The starting design is a 64-residue minibinder aimed at an SseB protein N-terminal domain-containing protein. Every structure and every effect on binding described here comes from computation, not measurement.

Target sequence: MASADASQRSELDRLATRAQSGGQNDQDALIEAFLAAVIVVPLASDPTTGPFEPVMTDIDGVPHMLVCDSLAATHEVQDLARFATSMRGLDVVRGLQPGYAILVRTPSTRFALDEALLGEARARHA

Starting binder: MFFIKMSPEELLKFVKEDPVAGEYYADFSEEEKEELRKYLEEKKPNIFSVFAFVEKIYRERLQQ

Structure prediction before any mutation:
Amino acid sequence: MASADASQRSELDRLATRAQSGGQNDQDALIEAFLAAVIVVPLASDPTTGPFEPVMTDIDGVPHMLVCDSLAATHEVQDLARFATSMRGLDVVRGLQPGYAILVRTPSTRFALDEALLGEARARHA
Amino acid sequence: MFFIKMSPEELLKFVKEDPVAGEYYADFSEEEKEELRKYLEEKKPNIFSVFAFVEKIYRERLQQ
């Protein structure tokens, strides 16, 4: 009873770890799990009264929006992002303009969803 | 950063479809639903701001 919380692992964390050494099927499972998950978008300002300011980083010249699988995973960016909102990964992809990618942080790892994957996801779930 | 523009109707649809935000919205009073509709029409927000606004309404309600 006391340790149940500590023993539960993020589905995204598990699938991300598997996808690092897996093939296309493991990567497809990861993206579909991301789309279905409710994730946390860290924000530098209050999006209801000011501009929407997510944490962004460039990887290989492509801007990536940082998202987290939980509020706990936002700790490393709390000095950059004092606000957060929750939404399905699918809705993040729906709202993000083509030309952008997503960097997903989980408690033990991180993974990127590149432009091509997001484009395919948008088309499948249009 | 540039976001895809969506109509108030599309934005409300996506809120209702969300397993968390949809439950918040379903529990809103008619006044709270009207507040959201006015926000969508007047501010023409991106989807991220809409989800944050729904959460804000819900959180303010819990504080009352």

The binder's fourth helix lies across the target's Pro47, Thr48 and the strand around Met87, with binder Phe48 among hydrophobic side chains. Its N-terminal loop runs beside the target's Gly95 to Gln97, while its first helix and the following loop face the target's Arg88 and Arg94. This design is the current lead as we begin, and all substitutions are in the binder.

## Step 1: Serine at 48

The substitution p.Phe48Ser replaces a ring that nestles among the target's Phe52, Met65, Met87, Val92 and Gly95. The variant comes out behind in the prediction, with no reliable placement on the target. Small, polar serine probably leaves this greasy pocket unfilled.

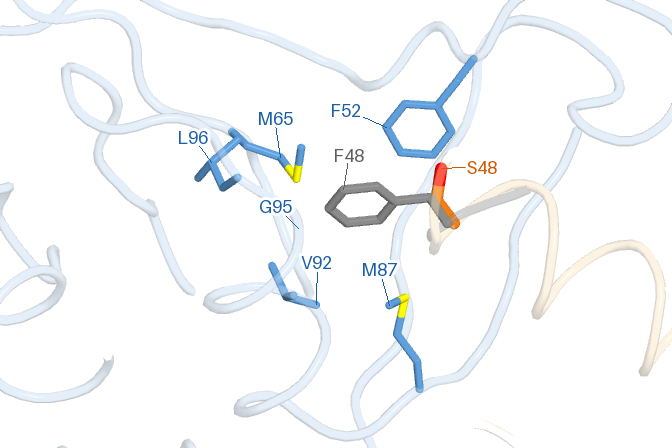
p.Phe48Ser laid onto the earlier pose near target Phe52, Met65 and Met87, with the old side chain gray, the new one orange and target residues blue. In every panel, a dashed line is a polar contact in that particular model; the text goes by what most predictions agree on, which may be fewer bonds.

## Step 2: Methionine at 48

Next, p.Phe48Met offers the same pocket a flexible hydrophobic chain. The prediction puts it behind the current lead, and its position is uncertain. Hydrophobicity alone seems insufficient, perhaps because methionine lacks the ring's broad, rigid face.

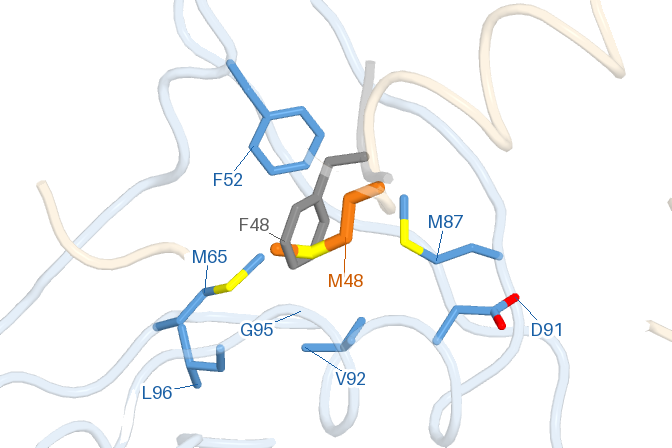
p.Phe48Met with target Phe52, Met65, Met87 and Val92.

## Step 3: Positions 4, 17 and 48

Here p.Ile4Arg, p.Glu17Met and p.Phe48Tyr come together. Binder Ile4 rests against the target's Leu96 and Gln97 and shares a backbone hydrogen bond with Gly95, Glu17 forms salt bridges with target Arg88 and Arg94, and Phe48 fills the pocket.

The trio comes out behind, without a dependable pose. Losing the acid, adding a positive charge and burying a hydroxyl could each contribute.

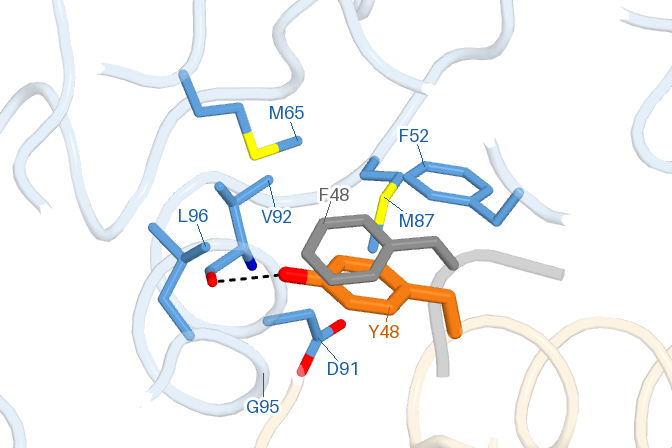
p.Phe48Tyr with target Phe52, Met65, Met87 and Val92.

## Step 4: Acids at 14 and 47

With p.Phe14Glu and p.Ile47Glu, acids replace a ring lying against the target's Arg94 and a branched chain touching its Met87 and Asp91. This pair trails in the prediction, and no clear binding arrangement emerges. Both give up nonpolar surface, and binder Glu47 may also repel target Asp91.

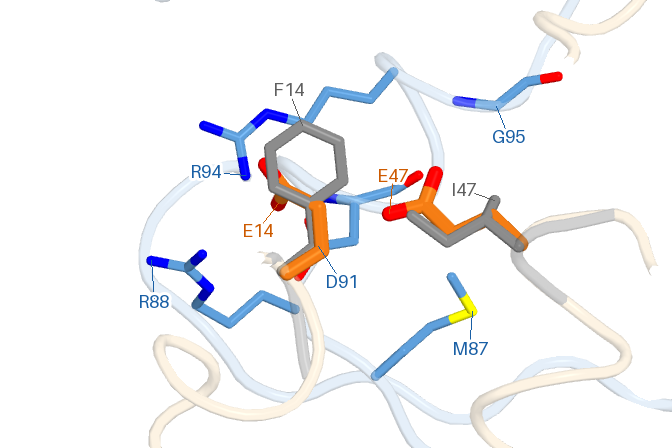
p.Ile47Glu and p.Phe14Glu laid onto the earlier pose beside target Met87, Asp91 and Arg94.

## Step 5: Positions 14, 48 and 52

This step combines p.Phe14Asp, p.Phe48Tyr and p.Ala52Asn. The old rings meet the target's Arg94 and the pocket, respectively, while binder Ala52 touches target Pro47 and hydrogen-bonds through its backbone to Thr85.

The current lead stays ahead, and the variant cannot be placed with confidence. Added polarity may be the problem, or asparagine may crowd the space that alanine occupied.

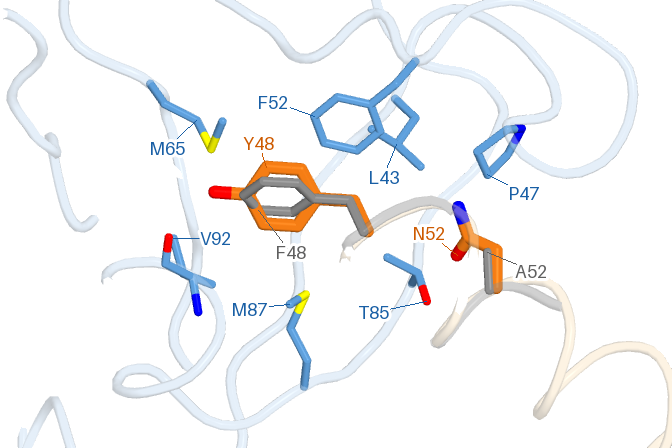
p.Phe48Tyr and p.Ala52Asn laid onto the earlier pose near target Pro47, Phe52, Thr85 and Met87.

## Step 6: Leucine at 48

In p.Phe48Leu, a branched aliphatic chain replaces the ring beside the target's Met65 and Met87. It comes out behind in the prediction, again with an uncertain pose. Taken with serine and methionine, this suggests that the pocket needs phenylalanine's size and flat shape.

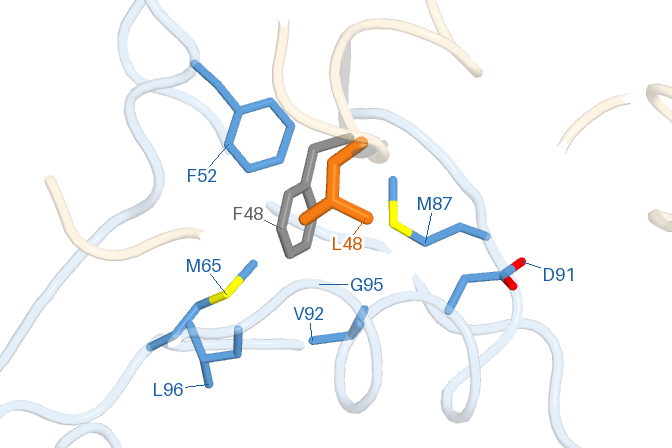
p.Phe48Leu with target Phe52, Met65, Met87 and Val92.

## Step 7: Positions 39, 47 and 48

Charges arrive through p.Tyr39Arg, p.Ile47Glu and p.Phe48Lys. Binder Tyr39 only grazes the target's Pro47 and Thr48, whereas Ile47 and Phe48 cover the patch around target Met87.

The prediction leaves this combination behind and finds no convincing pose. Burying charge in a hydrophobic patch is a plausible cause, though no substitution is isolated.

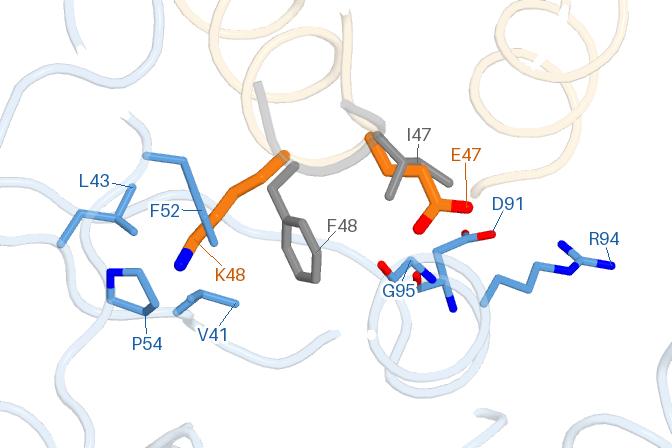
p.Phe48Lys and p.Ile47Glu laid onto the earlier pose near target Val41, Phe52 and Asp91.

## Step 8: Lysines at 17 and 47

The pair p.Glu17Lys and p.Ile47Lys alters the acid that bridges the target's Arg88 and Arg94, and the isoleucine next to its Met87 and Asp91. It falls behind the current lead, with no trustworthy placement. Binder Lys17 would likely repel the arginines, and lysine may cover target Met87 less well than isoleucine does.

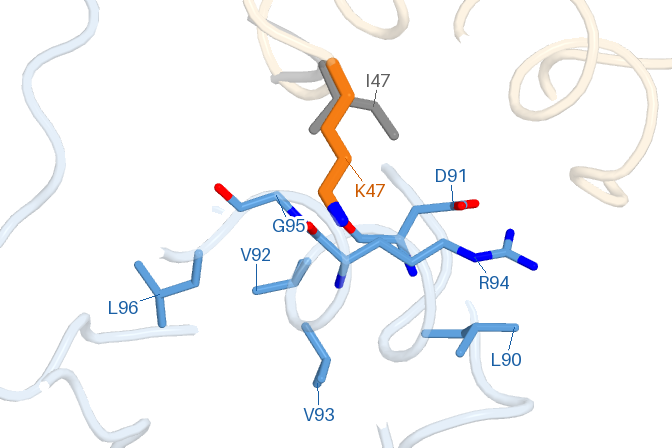
p.Ile47Lys laid onto the earlier pose near target Asp91, Arg94 and Gly95.

## Step 9: Threonine at 49

The substitution p.Ser49Thr adds a methyl group to a residue that touches the target's Pro47 and hydrogen-bonds to its backbone. The variant comes out far ahead in the prediction and becomes the current lead.

Binder Thr49 fits against both Pro47 and Thr48 of the target. The hydrogen bond is gone, as is binder Lys56's contact with Thr48, so snugger nonpolar packing is the likely benefit.

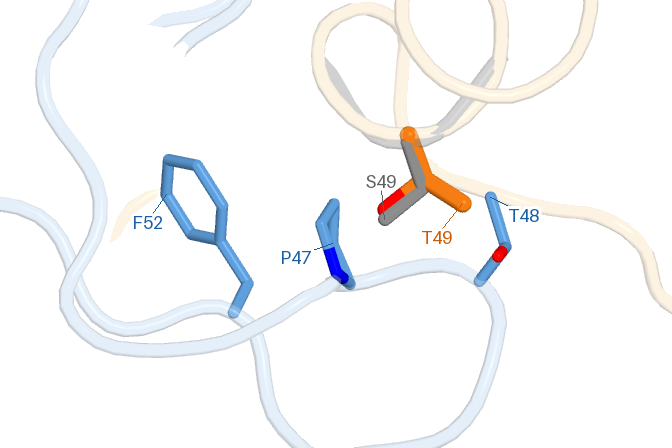
p.Ser49Thr with target Pro47, Thr48 and Phe52.

## Step 10: Leucine at 55

In the current lead, binder Glu55 hydrogen-bonds to the target's Thr85 and the backbone of Ser86. With p.Glu55Leu, the design drops far behind in the prediction.

Leucine touches target Thr48 instead, as does binder Lys56. Meanwhile binder Thr49 loses target Pro47 and Thr48, and Ile47 loses Met87. The glutamate's hydrogen bonds probably help hold the whole helix in position.

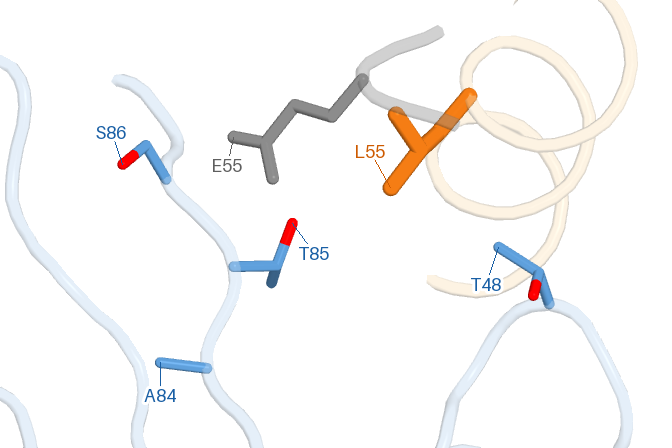
p.Glu55Leu with target Thr48, Thr85 and Ser86.

## Step 11: Positions 49, 51 and 52

Now p.Thr49Trp, p.Phe51Ser and p.Ala52Thr reshape the fourth helix. Binder Thr49 and Ala52 both meet the target's Pro47, and Phe51 leans on its Met87 and Asp91.

The result is far behind, and the predicted pose is unreliable. Larger side chains may crowd the target's Pro47 loop while serine uncovers Met87, but these effects cannot be separated.

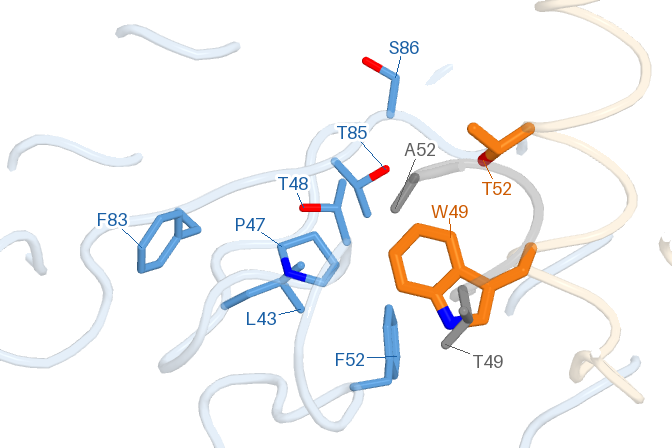
p.Thr49Trp and p.Ala52Thr with target Pro47, Thr48 and Thr85.

## Step 12: Positions 3 and 6

The N-terminal loop receives p.Phe3Ile and p.Met6His. In the current lead, Phe3 just brushes the target's Phe52, Gly95 and Gln97, and Met6 lies against its Arg94. The prediction puts the pair ahead, so both are carried forward.

Binder Ile3 settles against target Phe52, and His6 keeps the Arg94 contact while hydrogen-bonding to its backbone. Binder Phe2 also reaches target Leu96. Either substitution could be helping the loop sit closer.

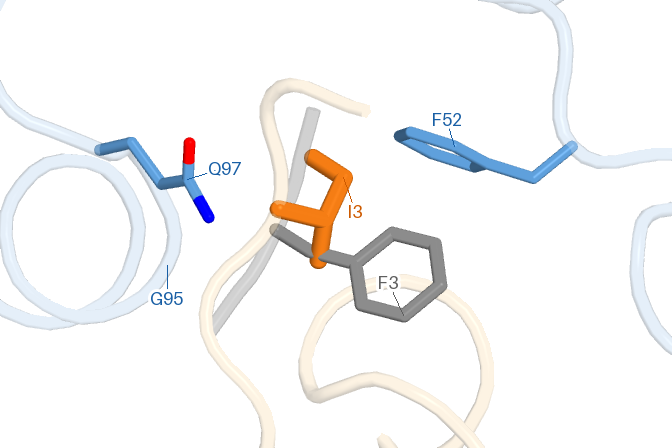
p.Phe3Ile with target Phe52, Gly95 and Gln97.

## Step 13: Positions 3, 4 and 40

This step brings p.Ile3Thr, p.Ile4Met and p.Leu40Met. Binder Ile3 touches the target's Phe52, Ile4 follows its Gly95 to Gln97, and Leu40 has no consistent target contact. Together they come out ahead and form the new current lead.

Binder Thr3 keeps the contact with target Phe52 and adds a backbone hydrogen bond to Gln97. Met4 preserves the old contacts, and Met40 still makes no steady ones. The added bond may explain the gain, though no single substitution can claim it.

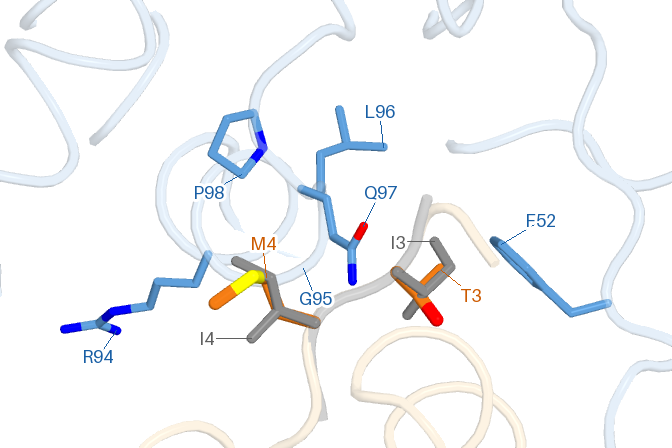
p.Ile4Met and p.Ile3Thr with target Phe52, Gly95, Leu96 and Gln97.

## Step 14: Aromatics at 3 and 4

With p.Thr3Phe and p.Met4Trp, rings replace the residues that hydrogen-bond through their backbones to the target's Gln97 and Gly95. The variant lands far behind in the prediction.

Binder Trp4 extends to target Pro98 and Arg122, and Phe3 reaches Leu96, but position 3 loses its bond to Gln97. Binder Phe2 leaves target Phe52 and Pro54, and Asp18 loses its hydrogen bond to target Arg88's backbone. The bulk seems to buy new contacts by displacing existing ones.

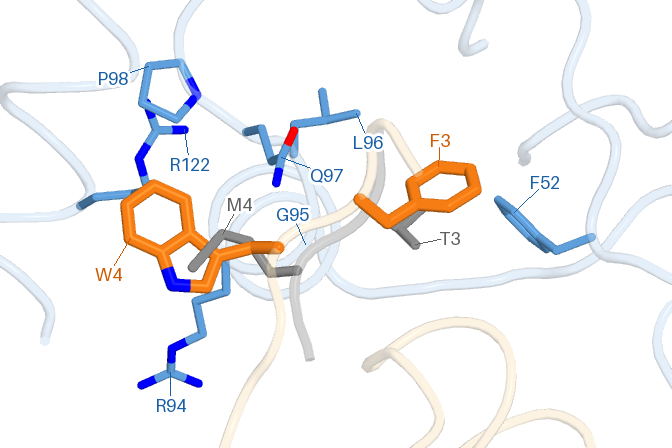
p.Met4Trp and p.Thr3Phe with target Phe52, Gln97, Pro98 and Arg122.

## Step 15: Positions 51 and 55

The substitutions p.Phe51Tyr and p.Glu55Val change the ring on the target's Met87 and the acid bonded to its Thr85 and Ser86. The prediction places them far behind the current lead.

Binder Tyr51 gains a hydrogen bond to target Asp91, but Val55 makes no lasting contact, and binder Val20 loses target Val38. Given step 10, removing glutamate is the likelier cause, although tyrosine is untested alone.

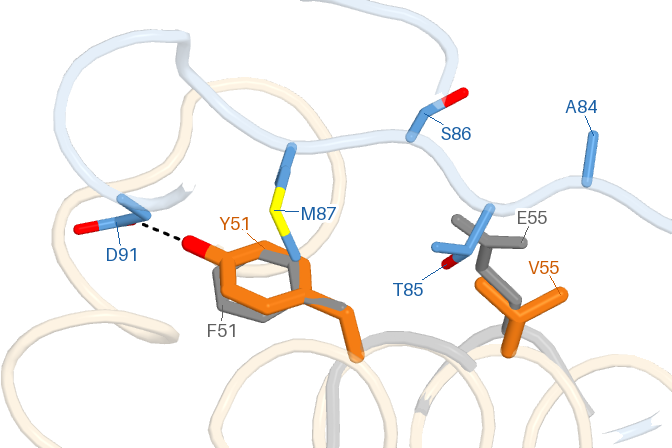
p.Phe51Tyr and p.Glu55Val with target Thr85, Ser86, Met87 and Asp91.

## Step 16: Tyrosine at 53

The substitution p.Phe53Tyr adds a hydroxyl to a ring resting on the target's Thr48. It comes out about level in the prediction, so the current lead keeps phenylalanine. Tyrosine makes the same contact, and its hydroxyl apparently adds little.

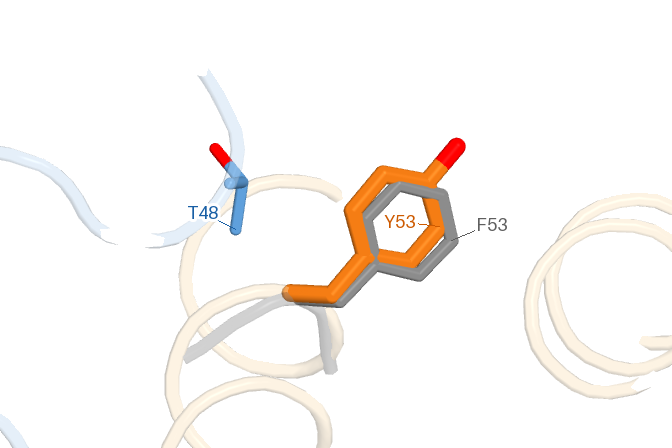
p.Phe53Tyr with target Thr48.

## What the target wants

The best design is the one from step 13, with a confidently modelled interface that comes out far ahead of the start. Its net substitutions are p.Phe3Thr, p.Ile4Met, p.Met6His, p.Leu40Met and p.Ser49Thr.

Final binder: MFTMKHSPEELLKFVKEDPVAGEYYADFSEEEKEELRKYMEEKKPNIFTVFAFVEKIYRERLQQ

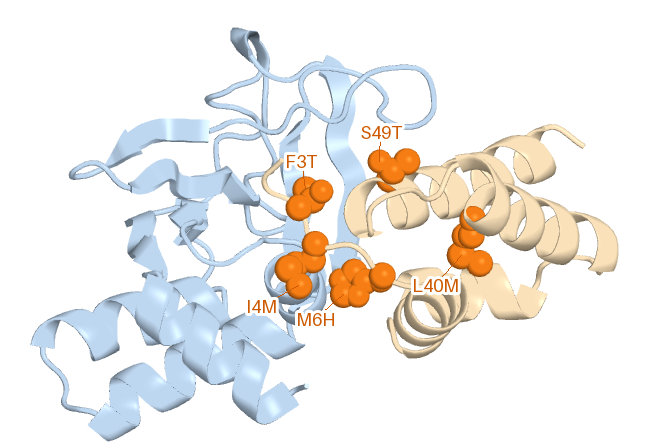
The final complex, with the target pale blue, the binder pale orange and side chains that differ from the start as orange spheres.

On the binder's fourth helix, the predictions favor phenylalanine at 48 in the hydrophobic pocket, threonine at 49 against the target's Pro47 loop, and glutamate at 55 bonding to the target's Thr85 and Ser86. Position 53 accepts phenylalanine or tyrosine.

Evidence from combined substitutions is less direct. It favors moderate side chains at binder positions 3 and 4, with backbone bonds to the target's Gln97 and Gly95, and histidine at 6. It also supports keeping hydrophobic residues at 14, 47 and 51, alanine at 52, and an acid at 17 facing the target's arginines.

The predictions argue against shrinking Phe48, putting charge into the hydrophobic patch, trading Glu55 for a nonpolar residue, or crowding the N-terminal loop with large rings.